# Minibinder edits against a DUF2255 family protein

The target is a DUF2255 family protein from Lactobacillaceae.

Target sequence: MKIKVDERKKVMSNWINEELNEFDKAPTLQNKPLNDDGATFEEENPVWEVVANDKLYIRGAKGTQDTKWYIAGVKNGGQVGLNGKNYNVKYVPVKDKSEIDAVTAAFNKKYEGQYPIDLMVSDKVALATVELVKQ

Starting binder: MIKELKEINDKQIDLFEKYGEGGKKEMMELVEQAIKILEIAVDSGKYSESDRERLLESIDDNLFIVRAPNNSEKKMKKLKKIKELLEEVDKNN

Structure prediction before any mutation:
């Protein structure tokens, strides 16, 4: 009998609950997409992040065509940083409408009343939703 | 559009020099005004590709001002960078 399959599925490609709680509490994470050389990162830039359904998400504030970290991150992967820790991630575009809507709800809940929430939940920016998949 | 953006940027620099993070509410209002105009300018079709990139960078720098944790030196550098970007766009147009 295999006793560890469920534990491996819980940890594989997913964040653990402690990490998700830290991201959920933090107002920003440090976003470090890899340059095209595959070896260097851009300077750290803070971005808003949300947790929904045990997954971590960010959005490109200038949309999919004009957000440099979205283009670089989707292409090359990178790291995200929080509280002195760095995590290797893939940047996976979210295309499912119900998943995008859940992320919009999470942004509205976390950042209610804070500028620029209206930008971050706009149609253009919602289409630039990315799941950060822990590697 | 560029003249108004330069006026907003001057107000941002003055506000931050006087109050730093203590003027955050007023800074967020100025950032909102700037980004609304910048989005219109970026989508207007009136600017060269290089000037359009300067306007997009100005959006990034404005977002940094309101999102970043306390880092007054880096925020002031970003505000001054916005000034340089807007001066170049104005000169070219």
């Amino acid at each position: 009998m295999k006793i560890k399959v469920d534990e491996r599925k819980k940890v594989m490609s997913n964040w653990i609950n402690e990490e998700l709680n830290e991201f959920d509490k933090a107002p920003t994470l440090q976003n470090k997409p890899l340059n095209d050389d595959g070896a260097t990162f851009e300077e750290e830039n803070p971005v808003w992040e949300v947790v929904a359904n045990d997954k971590l998400y960010i959005r490109g504030a200038k949309g999919t065509q004009d957000t440099k970290w979205y283009i670089a991150g989707v292409k090359n992967g990178g790291q995200v940083g929080l509280n002195g820790k760095n995590y290797n991630v893939k940047y996976v575009p979210v295309k499912d409408k119900s998943e995008i809507d859940a992320v919009t709800a999470a942004f509205n809940k976390k950042y209610e009343g804070q500028y620029p929430i209206d930008l971050m939940v706009s149609d253009k920016v919602a289409l630039a939703t990315v799941e950060l998949v822990k590697q | 559009m560029i003249k108004e953006l330069k006026e907003i940027n001057d107000k941002q620099i003055d506000l931050f020099e006087k109050y730093g993070e203590g003027g955050k509410k007023e800074m967020m209002e100025l950032v909102e005004q700037a980004i609304k105009i910048l989005e219109i300018a970026v989508d207007s079709g009136k600017y060269s590709e290089s000037d359009r990139e300067r306007l997009l960078e100005s959006i990034d720098d404005n977002l940094f001002i309101v999102r970043a944790p306390n880092n007054s030196e880096k925020k002031m550098k970003k505000l001054k960078k916005i000034k340089e970007l807007l001066e170049e766009v104005d000169k070219n147009n």

All structures and outcomes here are a model's predictions, not measurements, and real binding may differ.

## N to H at position 62

With H in place of binder N62, the mutant is about as likely to bind as the starting design, by the model. Neither side chain at this helix 3 position keeps a contact with the target, which probably explains the indifference. The starting design remains the current lead.

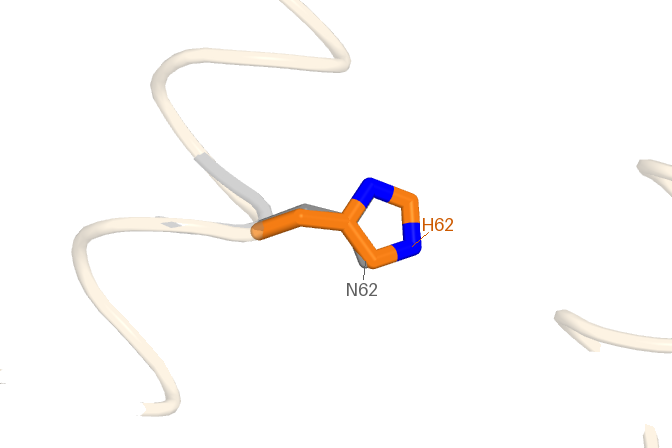
N to H at position 62, with the old side chain gray and the new one orange; target residues, blue in other close-ups, are too distant to appear. Each close-up shows one of several predicted models, with close polar atoms joined by dashes; the description keeps to bonds found in a majority of the models.

## V to E at position 31

Changing binder V31 to E makes predicted binding less likely. From helix 2, V31 rests against target Y115, whereas E31 hardly reaches it. A charged carboxylate is probably a poorer partner for the aromatic ring than a small hydrophobic group. The edit is dropped.

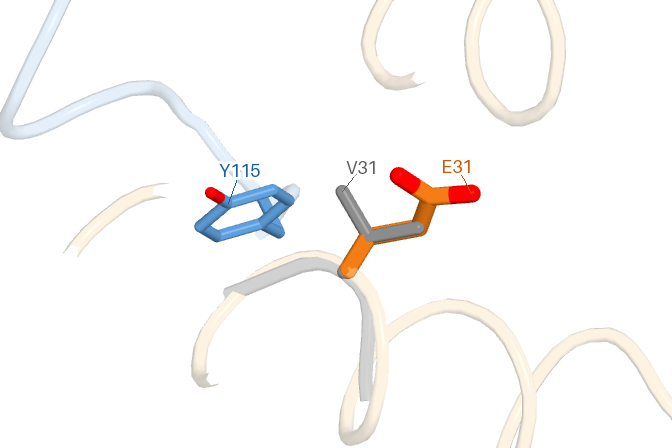
V to E at position 31, beside target Y115.

## I to E at position 35 and L to Q at position 56

The model finds this mutant far less likely to bind. In the current lead, I35 in helix 2 lies against target Y115, and L56 in helix 3 against target K62 and D66. The mutant cannot be placed reliably on the target. Making two hydrophobic contacts polar is a plausible cause, though their shares cannot be separated. Neither edit is kept.

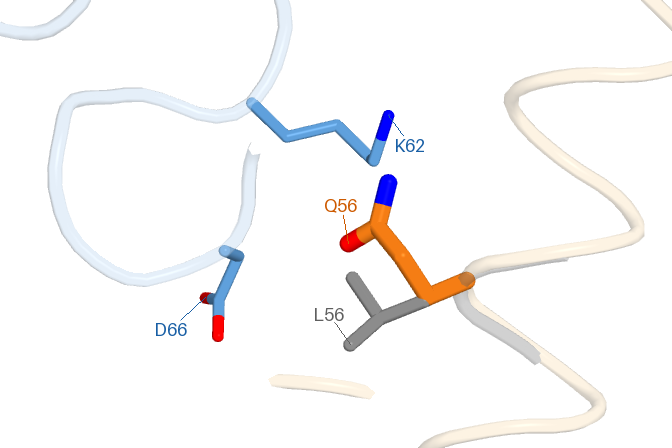
L to Q at position 56 near target K62 and D66, with the mutant overlaid on the earlier design's pose.

## R to Y at position 52

Y in place of binder R52 leaves the design far less likely to bind, by the model. R52, in helix 3, forms a salt bridge with target D66, while the mutant has no dependable bound arrangement. Tyrosine lacks a positive charge, suggesting that this pairing helps anchor the binder. R52 stays.

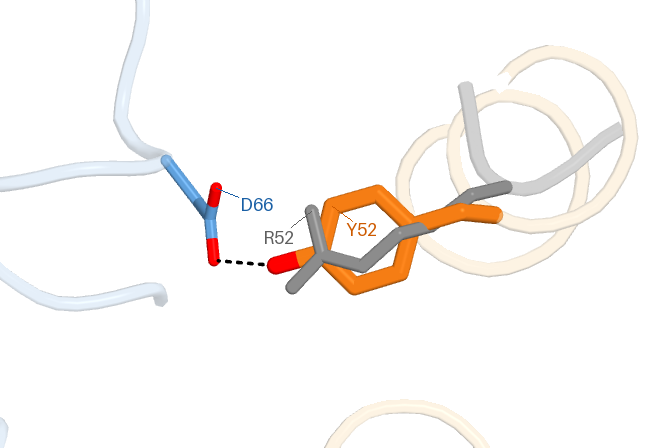
R to Y at position 52, with target D66.

## E to I at position 32 and D to W at position 60

Together, these edits make binding far less likely in the model, and both are discarded. Binder E32 in helix 2 leans on target Y115, and binder D60 in helix 3 pairs with the charge of target K62. Where the mutant sits is uncertain. Tryptophan removes a charge partner and adds considerable bulk, which could be responsible, but this pair does not isolate it.

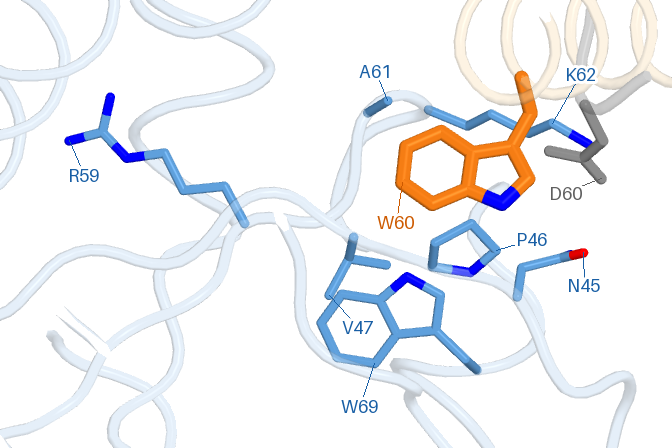
D to W at position 60, among target residues including P46, R59, K62 and W69.

## E to F at position 39

Replacing binder E39 with F gives a mutant that is more likely to bind, by the model. E39, in helix 2, only grazes target L119, whereas F39 settles against both L119 and target K62. The ring probably suits the nonpolar surface offered by leucine and the lysine's hydrocarbon stem. This mutant becomes the current lead.

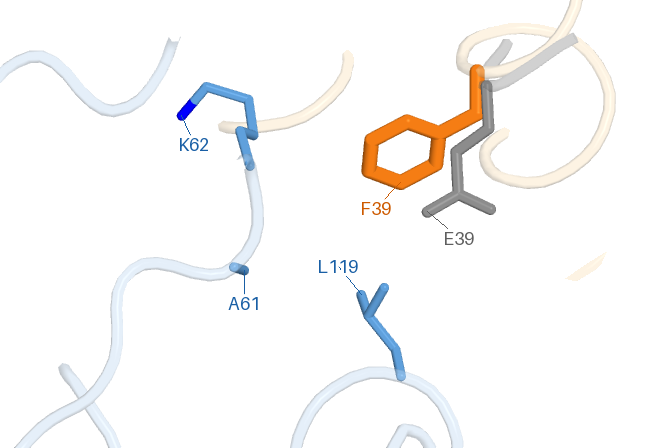
E to F at position 39, with target A61, K62 and L119.

## E to I at position 32

Made alone on the current lead, this edit lowers the predicted likelihood of binding. Binder E32 contacts target Y115, but I32 meets target P116 instead. Binder M28 also gains P116 and binder V66 gains target W48, while binder I35 loses Y115. The new contacts apparently do not repay the packing lost around Y115, and the edit is not kept.

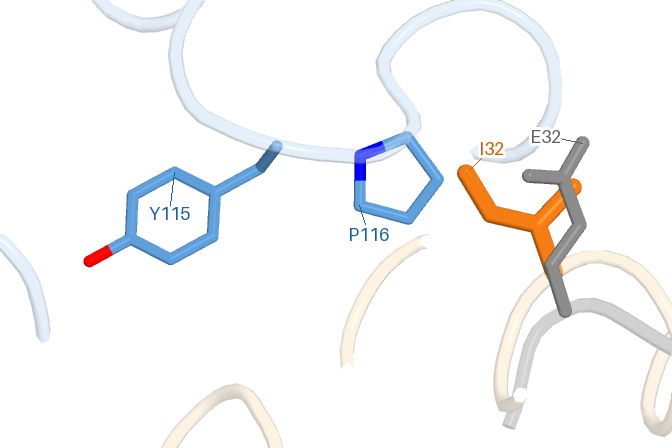
E to I at position 32, with target Y115 and P116.

## M to Q at position 28 and E to G at position 32

By the model, this helix 2 mutant is more likely to bind. Binder M28 only brushes target Y115 in the current lead, and Q28 lies properly against it. G32, lacking a side chain, gives up most of the contact E32 makes with that ring. Elsewhere, binder E53 regains a salt bridge to target K68 seen in the starting design. The helix may seat better around Y115, but neither edit can be credited alone. Both carry forward.

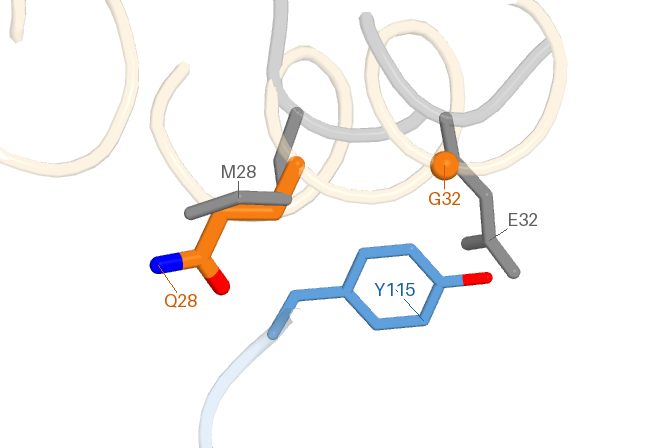
M to Q at position 28 and E to G at position 32, around target Y115.

## P to Q at position 69

Binding is less likely, by the model, when binder P69 becomes Q. The proline sits in a loop with no lasting target contact. Q69 reaches target P27, and binder R67 gains target P46, so the contacts do not explain the decline. Proline's rigidity may help shape the loop, and it is retained.

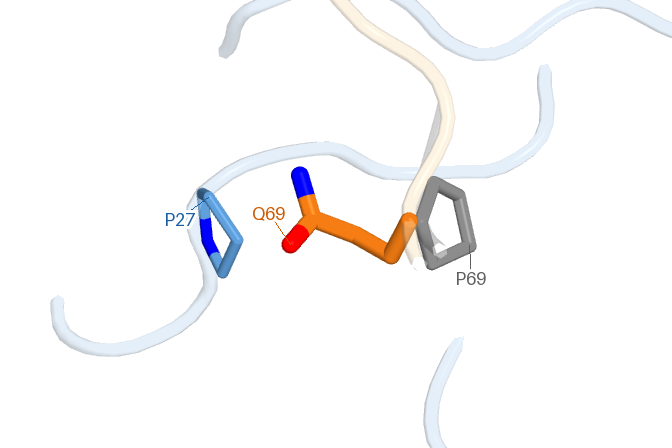
P to Q at position 69, next to target P27.

## R to H at position 52

The mutant with H at binder position 52 is far less likely to bind in the model. The salt bridge to target D66 dwindles to a faint touch, and binder Q28 loses target Y115. Histidine is shorter than arginine and mostly uncharged. Taken with the tyrosine result, this points to a need for a long, positive side chain, so R52 remains.

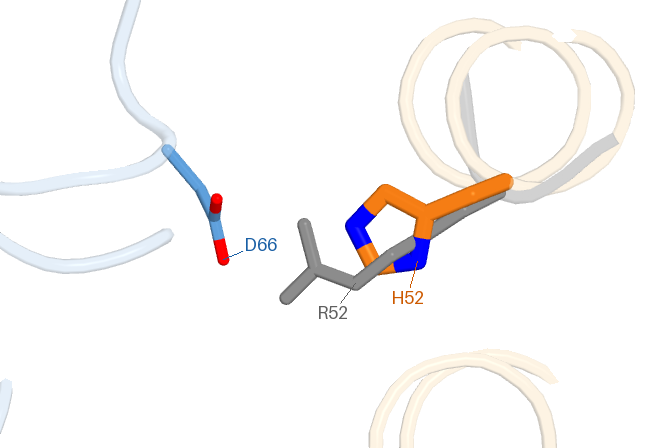
R to H at position 52, with target D66.

## L to F at position 56 and R to N at position 67

This pair of helix 3 edits makes predicted binding far less likely. In the current lead, L56 fits against target K62 and D66, and R67 lies along target W48. The model finds no trustworthy placement for the mutant. F56 may crowd its neighbours, or N67 may be too short to cover the tryptophan. Both edits are dropped.

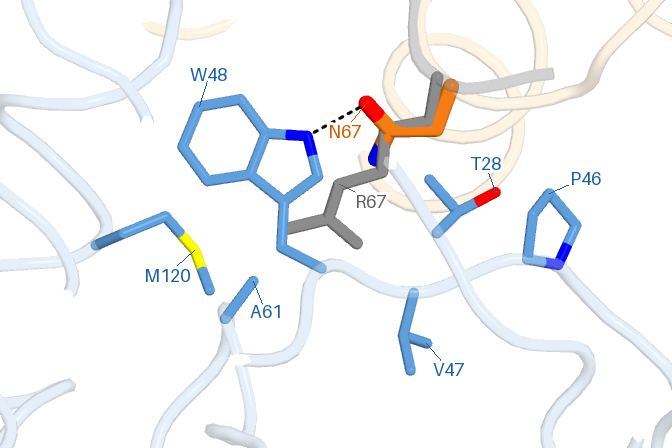
R to N at position 67, with target residues including P46, V47 and W48.

## F to Q at position 39 and R to Q at position 67

With glutamine at both positions, the design is far less likely to bind, by the model. Binder Q67 still contacts target W48, but Q39 only skims target A61 and L119, losing the close fit of F39 against target K62 and L119. A salt bridge appears between binder D43 and target K124, while one between binder K78 and target E43 disappears. Loss of the ring is a reasonable suspect, though not isolated here. The current lead stands.

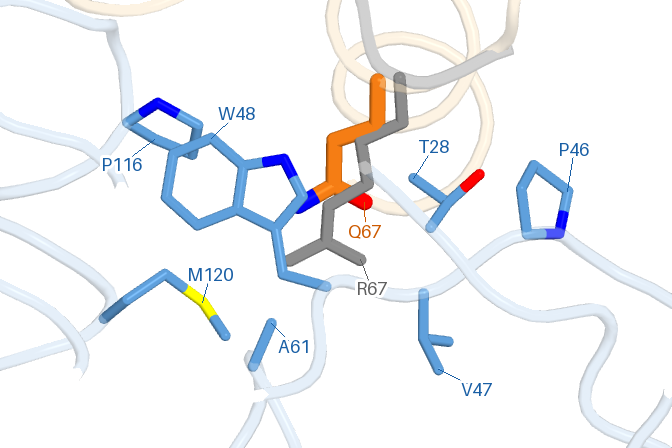
R to Q at position 67, with target residues including P46, W48 and P116.

## F to M at position 64

The model rates binding far less likely after binder F64 becomes M. Both side chains reach from helix 3 to target P46, but binder Q28 loses target Y115 in the mutant. The local contacts hardly explain so large a drop. A flat, rigid ring may stack on proline in a way that flexible methionine cannot. F64 is kept.

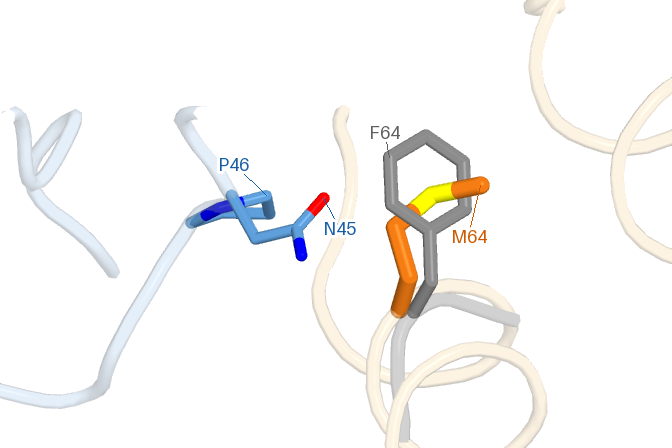
F to M at position 64, with target N45 and P46.

## I to V at position 35 and R to L at position 67

These two edits yield a mutant that is more likely to bind, by the model. Binder position 35 is now marginal: I35 grazes target L119, and V35 grazes target Y115. Binder L67 keeps the contact R67 makes with target W48 and adds target P46, while binder V66 gains Y115. Leucine plausibly suits the nonpolar P46 and W48 surface, although V35 may contribute too. The mutant becomes the current lead.

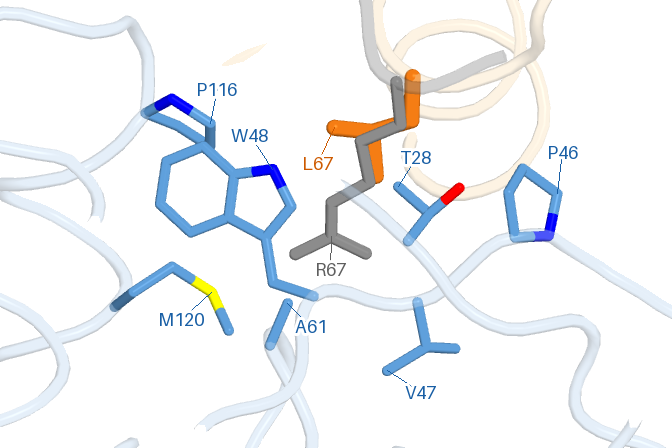
R to L at position 67, with target residues including P46, W48 and M120.

## F to K at position 39 and F to I at position 64

Exchanging both phenylalanines makes binding far less likely in the model. Binder K39 loses target K62 and scarcely meets target L119, and binder I64 contacts target N45 instead of P46. Binder K74 gains hydrogen bonds to target N45 and the backbone of target E44, evidently without compensating. Lost ring packing, or a positive charge near target K62, could account for the result. Neither edit is kept.

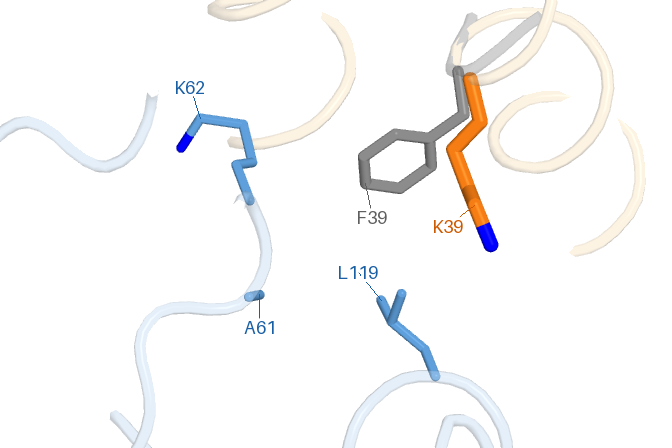
F to K at position 39, with target A61, K62 and L119.

## L to V at position 67 and K to I at position 78

The predicted likelihood of binding is essentially unchanged by this pair. Where binder L67 presses on target P46 and W48, the shorter V67 only brushes them, along with target T28 and P116. In helix 4, I78 gives up the salt bridge from K78 to target E43. Binder L63 gains target Y115 and P116, perhaps offsetting these losses. The current lead is retained.

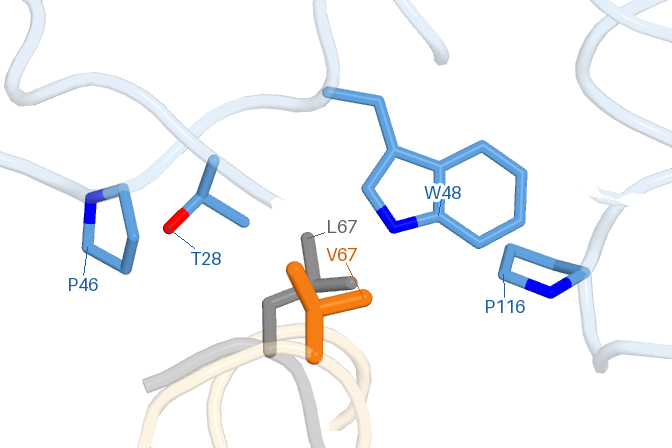
L to V at position 67, with target T28, P46, W48 and P116.

## G to T at position 32 and K to R at position 78

This mutant is about as likely to bind as the current lead, by the model. Binder T32 meets target Y115 more fully than G32 does. Binder R78 keeps the salt bridge to target E43 and adds hydrogen bonds to target N45 and the E44 backbone. Binder L63 also gains Y115, and binder K81 pairs with E43. The added contacts bring no clear predicted benefit, and the edits are not carried forward.

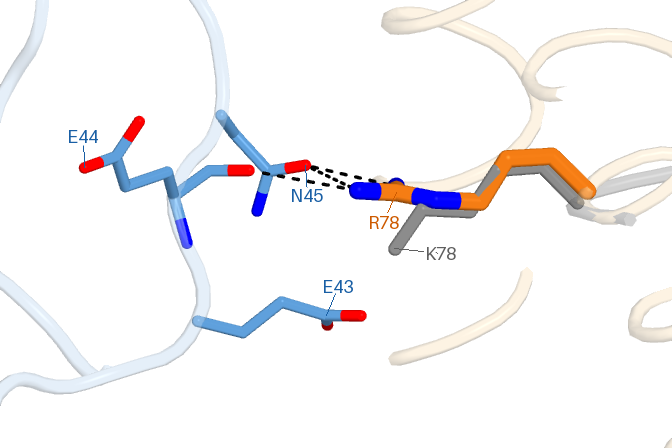
K to R at position 78, with target E43, E44 and N45.

## L to Y at position 67

Tyrosine in place of binder L67 makes the design less likely to bind, by the model. Y67 keeps target P46 and W48 and extends to target P116, but binder K78 loses its salt bridge to target E43. The larger ring may shift the binder enough to disturb that pairing. L67 stays.

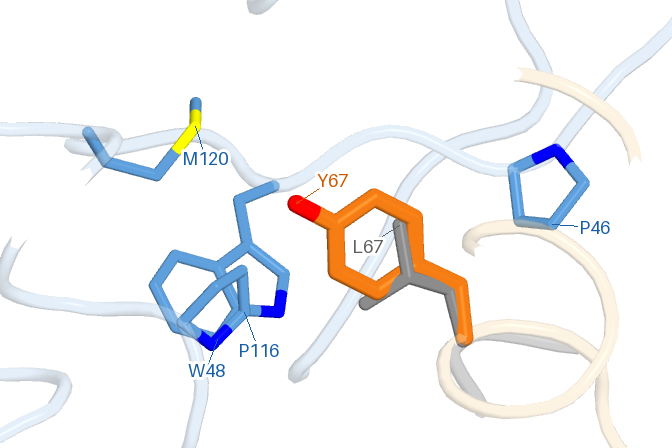
L to Y at position 67, with target P46, W48, P116 and M120.

## E to R at position 53 and V to A at position 66

In the model, these helix 3 edits leave binding less likely. Binder E53 forms a salt bridge with target K68, whereas R53 holds no consistent target contact. Binder A66 still meets target Y115, as V66 does. Reversing the charge opposite a lysine is the more obvious explanation, though the smaller alanine may also matter. Neither edit is kept.

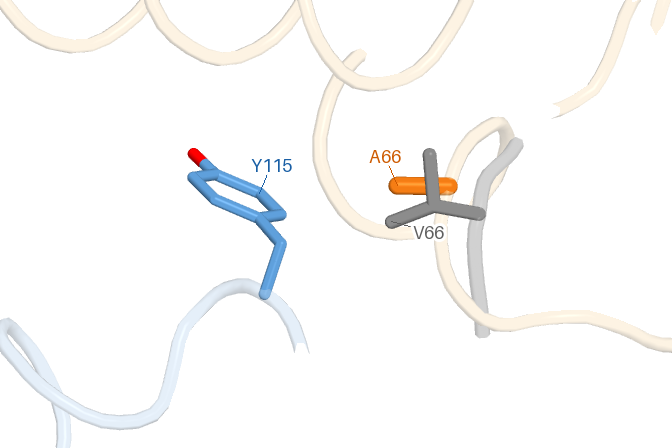
V to A at position 66, with target Y115.

## The final design and what the predictions favor

The best design overall combines M to Q at position 28, E to G at position 32, I to V at position 35, E to F at position 39 and R to L at position 67. By the model, it is far more likely to bind than the starting design, and its interface is predicted with confidence.

Final binder: MIKELKEINDKQIDLFEKYGEGGKKEMQELVGQAVKILFIAVDSGKYSESDRERLLESIDDNLFIVLAPNNSEKKMKKLKKIKELLEEVDKNN

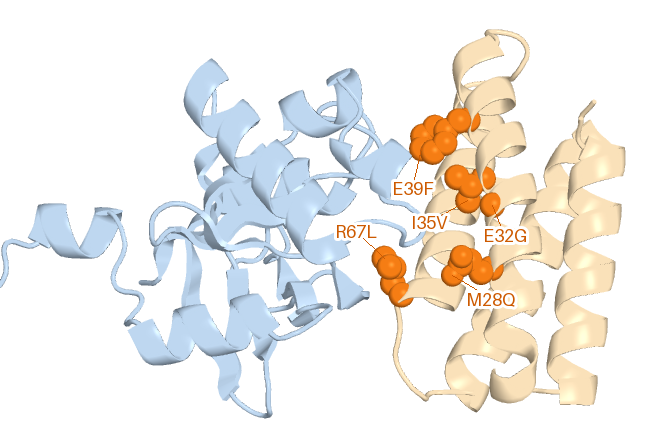
The final complex, with the target pale blue, the binder pale orange and side chains that differ from the start as orange spheres.

The predictions favor hydrophobic packing from binder F39 onto target K62 and L119, from binder F64 onto target P46, and from a medium-sized aliphatic residue such as binder L67 onto target P46 and W48. Binder Q28, V31 and V66 surround target Y115, while binder L56 and I59 lie against target K62.

They also favor matched charges: binder R52 with target D66, binder E53 with target K68, and binder D60 with target K62. Of these, only R52 is tested alone. Binder K74 and K78 pair with target E43, although K78 appears replaceable in the combinations tried.

The single edits to avoid, by the model, are aromatic replacements for R52, a negative charge at binder position 31, isoleucine at 32, methionine at 64, tyrosine at 67 and glutamine in place of the loop's P69. Paired edits that remove binder F39, L56 or D60 also fare very poorly. Extra contacts alone are a weak guide, since several mutants gain them without becoming more likely to bind in the model.